Student: A loop arginine stands out at this site, with several binder residues gathered around it. It belongs to the DNA mismatch repair protein MutT from Actinomycetes.

Target sequence: MPTVEEVSAGGVIVDMSRSDLPVAIIARYNRGGRLEWCLPKGHPEGVESNEQAAEREVEEETGIEGRILTPLGSIDYWFTVPRYRVHKTVHHFLLTATGGYLTIEKDPDHEAVDVAWVPLAELTNRLSFPNERRIAQLAREALPRYLKG

Starting minibinder: MTEEEKKEVKKELRKAFKKLLKDYLENKKPGGISRKDALSILFDVADKYAKNEEDFIEVLKFFIYVADKISSDFFQ

This is the structural model for those sequences.
């Protein structure tokens, strides 16, 4: 059974100018119709690196402009469709916010139904998926290095 | 596939998934959105645009991306 590879990039974008270090996250409905809070992510386009795709997708889905600080790792998903096995990898980065404002209007596909700033300390509780909660914990562990010169 | 066909494939996949989700939310269907209904979208779009296995794989990649963007647990 052949394997199809699918790659996305996204991340944790933090407004480091605020004392609660808020992170922009998005909401989407799941298959059961429940609202779920997630990290922004999407496909690299053209010749984009994963870092470039993460910056662009974060801005498109949240409205927030950002700059990469460091990679946070990847989440791997495996599933099967008829005749193919699919391997999906999502590369996550820590980003610092450099501009913009929360909006879902920059997403050309209009797939997210909401966006919010969430204090970094509350991020794990607000994210719906265990794998993304793990990324959030890595972000909490990585961020102090960029606050202490 | 041509670049125009790729754009149409993406558009048709998004439209079909959004309609499927909208129908669920409005009708509160038991069990939520089914894998069968989602795979029907894949094969319907592939029947229109895919002329060979390479085209089908490209449609499949767009399908996976669109499904994941619309619902994070779609294939779980």
């Amino acid at each position: 059974m052949p394997t199809v590879e699918e790659v996305s990039a996204g991340g944790v974008i933090v407004d480091m100018s605020r004392s609660d270090l808020p992170v922009a996250i998005i909401a989407r409905y799941n298959r059961g119709g429940r609202l779920e809070w997630c990290l922004p992510k999407g496909h690299p386009e053209g010749v984009e690196s994963n870092e470039q795709a993460a910056e662009r997708e974060v801005e498109e889905e949240t409205g927030i402009e950002g700059r990469i600080l460091t990679p946070l790792g990847s989440i791997d998903y495996w599933f099967t469709v008829p005749r193919y096995r699919v391997h999906k990898t999502v590369h996550h980065f820590l980003l610092t916010a450099t501009g913009g404002y929360l909006t879902i209007e920059k997403d050309p596909d209009h797939e997210a139904v909401d966006v919010a700033w969430v204090p970094l300390a509350e991020l794990t509780n607000r994210l719906s998926f265990p794998n993304e909660r793990r990324i959030a914990q890595l972000a909490r562990e990585a961020l102090p290095r960029y606050l202490k010169g | 596939m041509t670049e125009e066909e790729k754009k149409e494939v993406k558009k048709e996949l998004r439209k079909a998934f959004k309609k499927l989700l909208k129908d669920y939310l409005e009708n509160k269907k038991p069990g939520g959105i089914s894998r069968k209904d989602a795979l029907s979208i894949l094969f319907d779009v592939a029947d229109k645009y895919a002329k060979n296995e390479e085209d089908f794989i490209e449609v499949l990649k767009f399908f996976i991306y669109v499904a994941d963007k619309i619902s994070s647990d779609f294939f779980q």

Tutor: That is the target's R31. All structures and binding outcomes here are computational estimates, with nothing measured.

Student: The first trial makes the binder changes R35Q, I57E and D73S. R35 grazes target R31 and T80, I57 rests on V4 and Y84, and D73 lies against N30, R31 and F129. Is this predicted to be beneficial?

Tutor: No, detrimental, and no reliable pose emerges. A charge against V4 and Y84 may be costly, but any of the changes could be responsible.

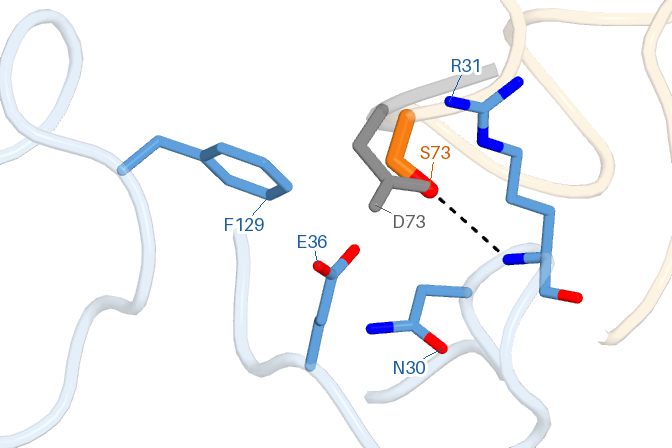
D73S with target N30, R31, E36 and F129; the old side chain is gray, the new orange and the target's residues blue. In every panel, a dashed line is a polar contact in that particular model; a bond that most other predictions lack is treated as absent in the text.

Student: Next come R14Q and I64L. R14 forms salt bridges with target D109 and E111, while I64 touches E6, F79 and V86. Does predicted affinity go up or down?

Tutor: Down, again without a trustworthy pose. Either lost charge pairing or a differently branched side chain could explain it.

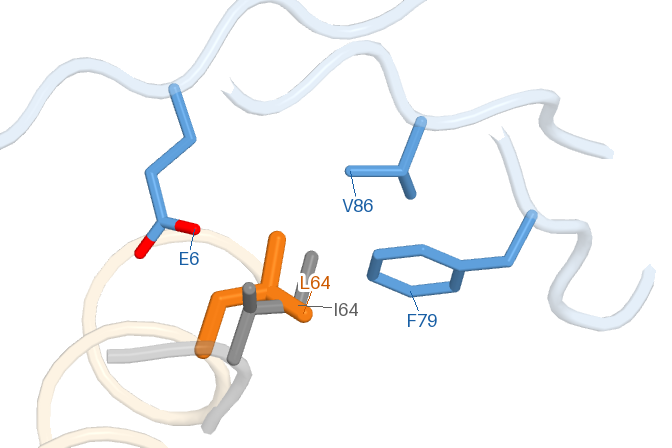
I64L with target E6, F79 and V86.

Student: K18 hydrogen-bonds to the target's D109 backbone, and R35 is at the rim. With K18H and R35F, is modelled binding tighter?

Tutor: No, essentially unchanged, so the start remains the incumbent. H18 brushes target D109 and H110, and F35 brushes T80 and V81. Neither original side chain seems essential.

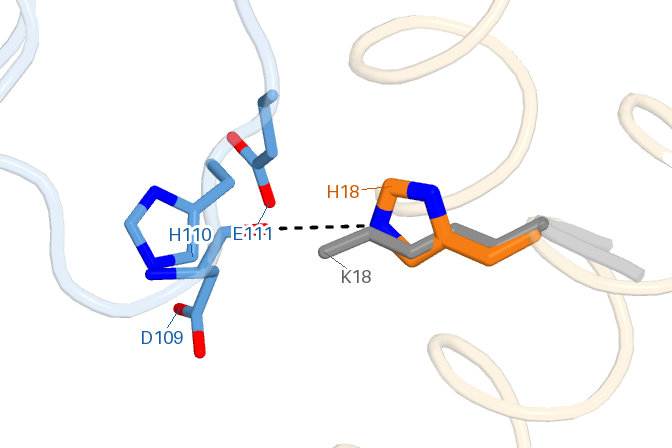
K18H with target D109, H110 and E111.

Student: Now L39F and F56Y, where L39 meets target V81 and F56 meets Y84. Is predicted affinity enhanced?

Tutor: Yes, and both are kept. F39 covers target V81 and P82, while Y56 lies against R83 and Y84 and hydrogen-bonds to the P82 backbone. The broader nonpolar surface, the added hydroxyl or both may help.

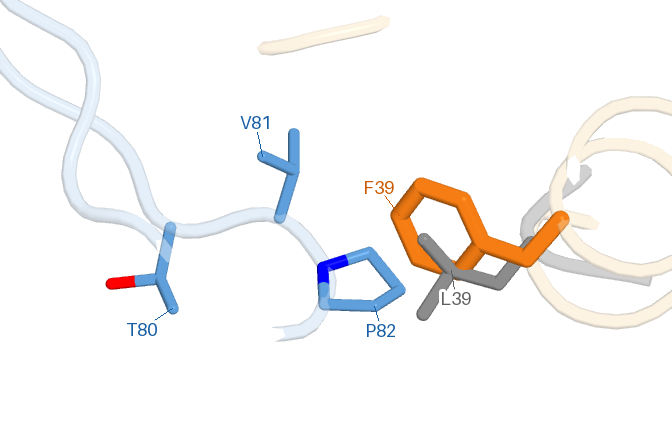
L39F with target T80, V81 and P82.

Student: R35 now lies against the like-charged target R31, and D68 pairs with K41 and K88. Are R35K and D68L a predicted upgrade or downgrade?

Tutor: A large downgrade, with no dependable pose. R35K preserves charge, so I suspect D68L, which would leave the target's lysines facing a greasy side chain.

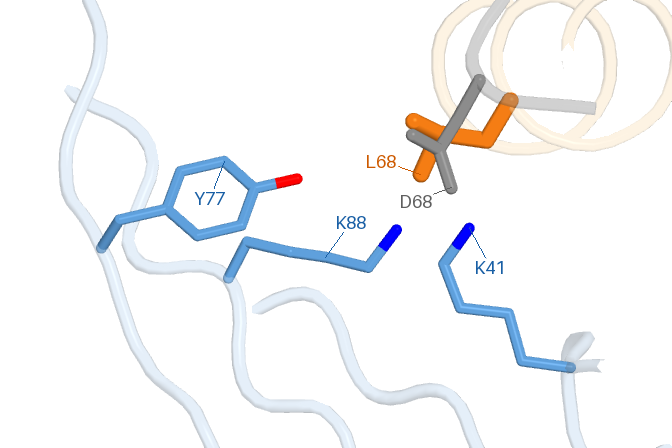
D68L laid onto the earlier design's pose, with target K41, Y77 and K88.

Student: Y24 covers target G32 and G33 and hydrogen-bonds to the G32 backbone. Does Y24Q count as beneficial in the predictions?

Tutor: Yes, and it joins the incumbent. Glutamine keeps that bond but leaves G33, and binder S71 gains a bond to the target's R31 backbone. Perhaps less bulk lets the loop settle.

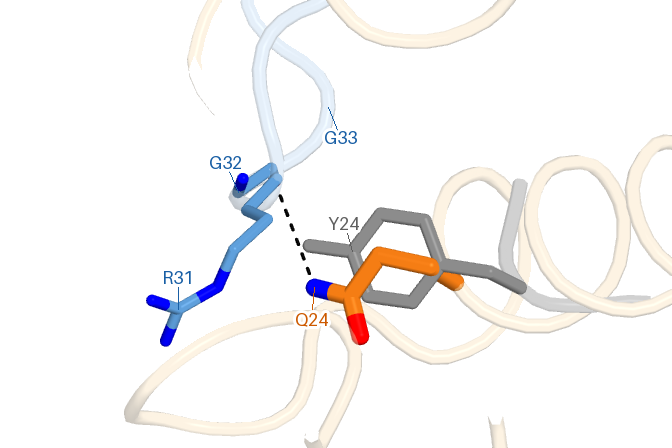
Y24Q with target R31, G32 and G33.

Student: Take F39W, L42Q and I64T. F39 and L42 share target P82, and I64 sits against E6, F79 and V86. Which way does computed affinity move?

Tutor: Sharply down. W39 keeps its partners, but Q42 loses steady contact, T64 retains only target F79, and Y56 loses its bond to P82. Making nonpolar contacts polar is a plausible cause, though tryptophan's bulk may contribute.

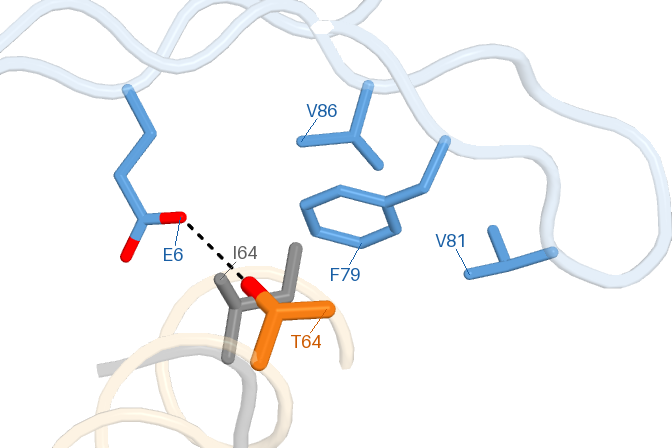
I64T with target E6, F79, V81 and V86.

Student: I33 hydrogen-bonds to target R31 through its backbone. Is I33V expected to bind more tightly?

Tutor: No, more weakly. Its own bonds survive, but binder L42 leaves target P82 and S71 loses its bond to R31. Isoleucine's extra carbon may help position the surrounding binder.

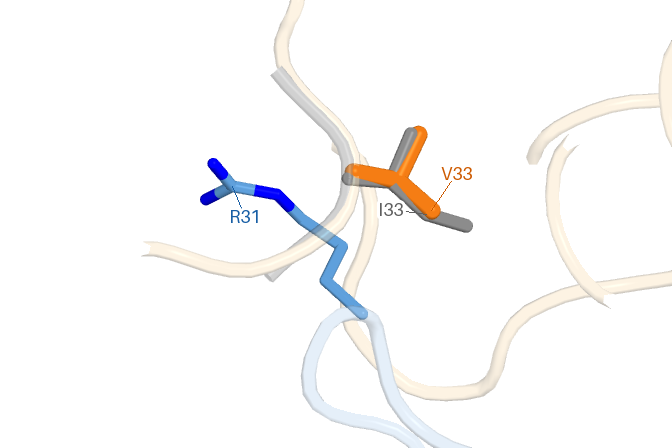
I33V with target R31.

Student: Then L25Y, I33H and K61Q. L25 touches target Y29 and G33, I33 holds R31, and K61 lies along V4 and E6. Do the predictions show enhanced affinity?

Tutor: No, diminished. Y25 keeps only target Y29, Q61 keeps only V4, and H33 touches R31 without the backbone bonds. Binder L21 also leaves Y29. The hold on that loop seems loosened, but blame cannot be assigned.

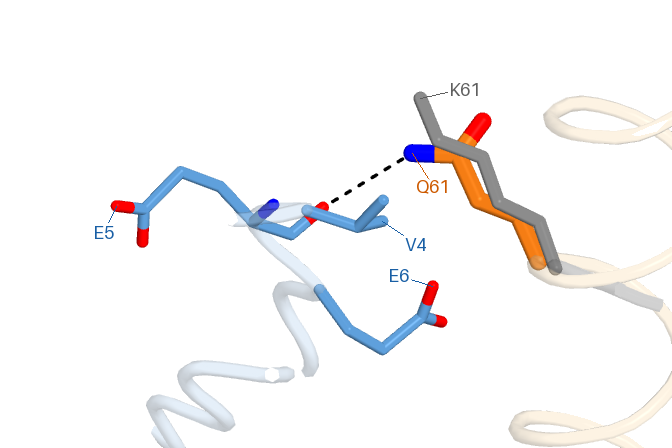
K61Q with target V4, E5 and E6.

Student: S71 hydrogen-bonds to the target's R31 backbone. Is S71V a modelled upgrade or downgrade?

Tutor: A severe downgrade, leaving no credible pose. Valine lacks the hydroxyl and adds a branch, so this spot probably needs a small hydrogen-bonding side chain.

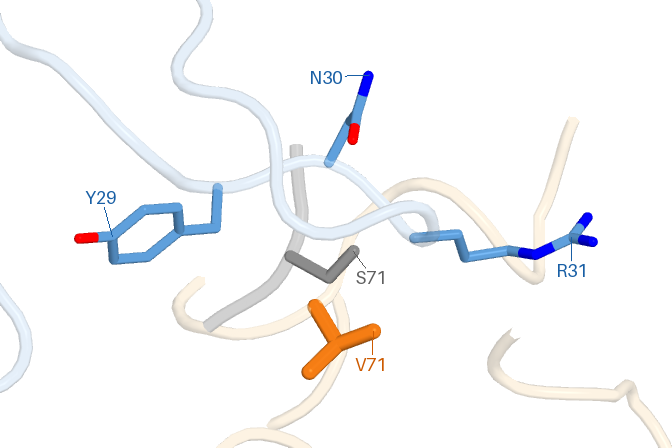
S71V laid onto the earlier design's pose, with target Y29, N30 and R31.

Student: Consider F39L, L42F and D73G. F39 and L42 contact target P82, while D73 bonds to the R31 backbone, touches N30 and F129, and sits near the like-charged E36. Is there a predicted benefit?

Tutor: No, the set is inconsequential and is dropped. L39 keeps only target V81, F42 has no stable partner, and G73 just skims F129. Relief from repulsion, or new contacts such as binder K69 against target E111, might offset the losses.

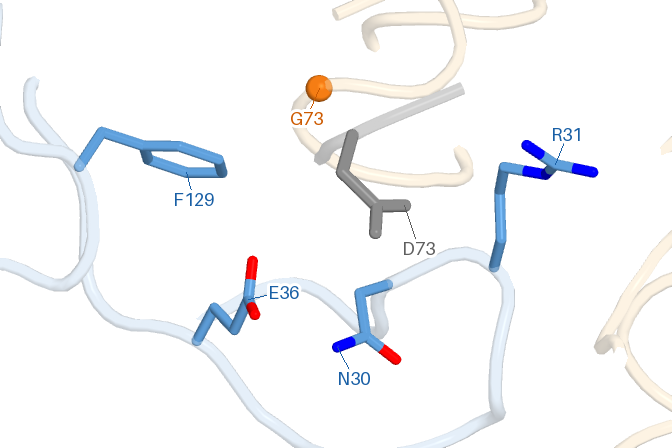
D73G with target N30, R31, E36 and F129.

Student: Y65 rests against target G42 and H43. Does Y65R push predicted affinity up or down?

Tutor: Up, so it is carried forward. Arginine forms a salt bridge with target E6 and hydrogen-bonds to H43, although binder D68 loses its pairing with K41. A long cation seems to suit the nearby acid better than a ring.

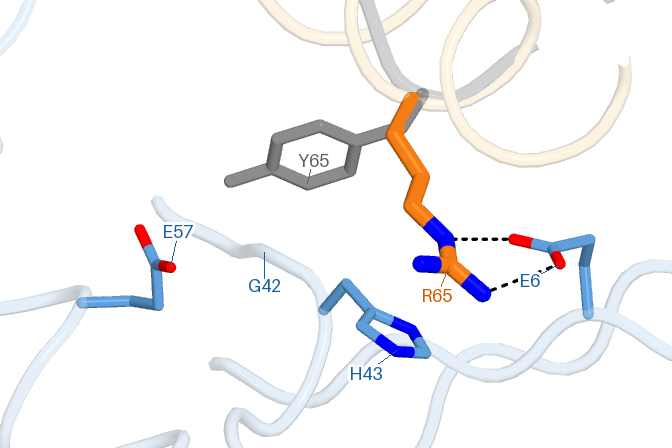
Y65R with target E6, G42, H43 and E57.

Student: Next are R35L, F75V and Q76E. R35 skims target T80, F75 covers F79 and V81, and Q76 touches Y77. Is computed binding tighter?

Tutor: No, weaker. L35 meets target R31, but V75 loses V81, and E76 leaves Y77 and only grazes F79. Thinner coverage of this nonpolar patch may be the cost.

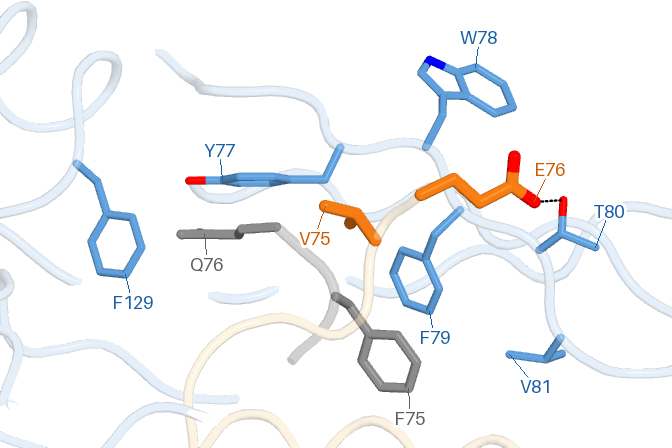
F75V and Q76E with target Y77, W78, F79, T80, V81 and F129.

Student: What about Q24V, D68E and S72P? Q24 bonds to target G32 and D68 pairs with K88. S72 bonds to Y29 and E36 and touches R28 and F129. Is modelled affinity enhanced?

Tutor: Yes, and all three enter the incumbent. E68 keeps target K88 and reaches Y77 with a hydrogen bond. V24 and P72 give up their bonds but stay against G32 and against R28 and F129, respectively. The longer acid or a loop stiffened by proline could be helping.

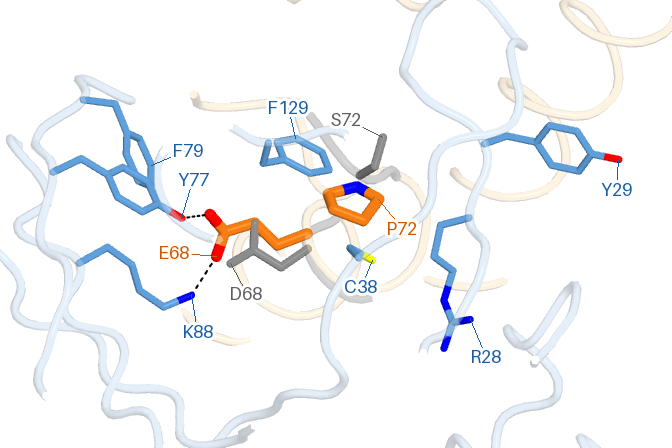
S72P and D68E with target R28, Y29, C38, Y77, F79, K88 and F129.

Student: Binder I57 now touches only target Y84. Is I57L an expected upgrade or downgrade?

Tutor: A sideways move, so isoleucine stays. Leucine adds target V4, while binder E53 loses packing against Y84 and F75 leaves V81. These shifts may cancel.

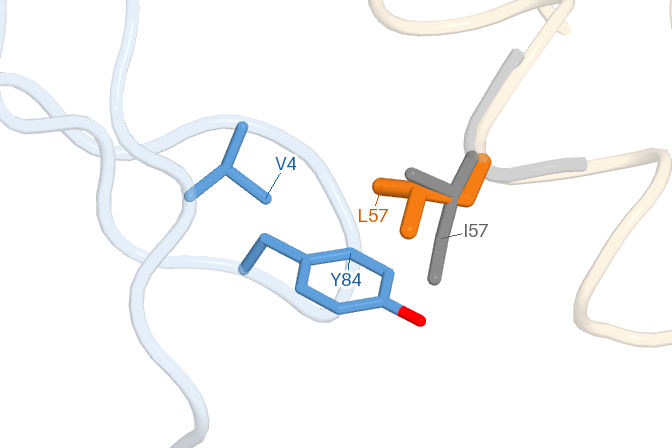
I57L with target V4 and Y84.

Student: F75 spans target F79 and V81. Is F75W beneficial, as modelled?

Tutor: No, it makes little difference and is not kept. Tryptophan covers the same residues, suggesting that phenylalanine is already large enough.

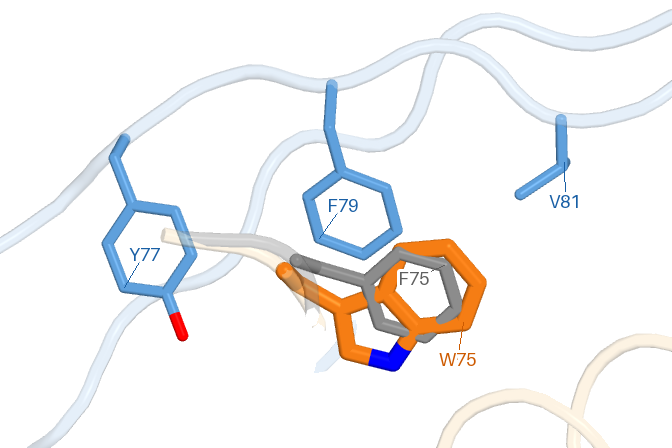
F75W with target Y77, F79 and V81.

Student: L60 nestles against target V81 and Y84. Does L60D send predicted affinity up or down?

Tutor: Down. Aspartate gains a salt bridge to target R83 but leaves V81, and binder E53 loses its contacts with R83 and Y84. It seems to displace an existing charge pair while sacrificing nonpolar contact.

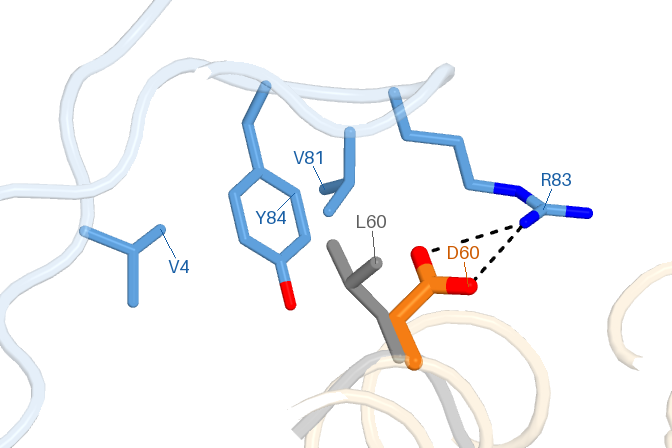
L60D with target V4, V81, R83 and Y84.

Student: Which design is best overall?

Tutor: The incumbent, carrying Y24V, L39F, F56Y, Y65R, D68E and S72P. Its modelled interface is confident, and it is predicted to bind far better than the start.

Final sequence: MTEEEKKEVKKELRKAFKKLLKDVLENKKPGGISRKDAFSILFDVADKYAKNEEDYIEVLKFFIRVAEKISPDFFQ

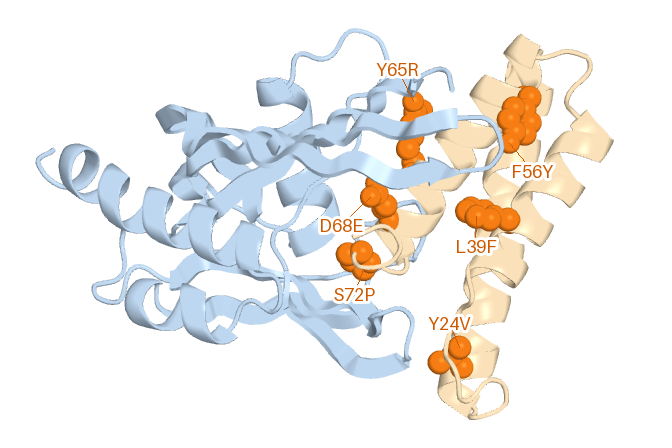
The final complex, with the target pale blue, the binder pale orange and side chains that differ from the start as orange spheres.

Student: So what does this target want from a binder?

Tutor: The predictions favor a close fit around the target's Y29 to G33 stretch, with isoleucine at binder position 33, serine at 71 and something smaller than tyrosine at 24. The target's F79, V81, P82 and Y84 favor nonpolar cover from binder positions 39, 57, 60, 64 and 75, with Y56 adding a hydrogen bond.

Elsewhere they favor matched charges: binder R65 facing target E6, and an acid at 68 facing K88. Binder R14 pairs with target D109 and E111, and K69 with E57 and E61, though neither is tested alone. They argue against valine at 33 or 71, an acid at 60 and, less certainly, removing the acid at 68 or making the nonpolar patch polar.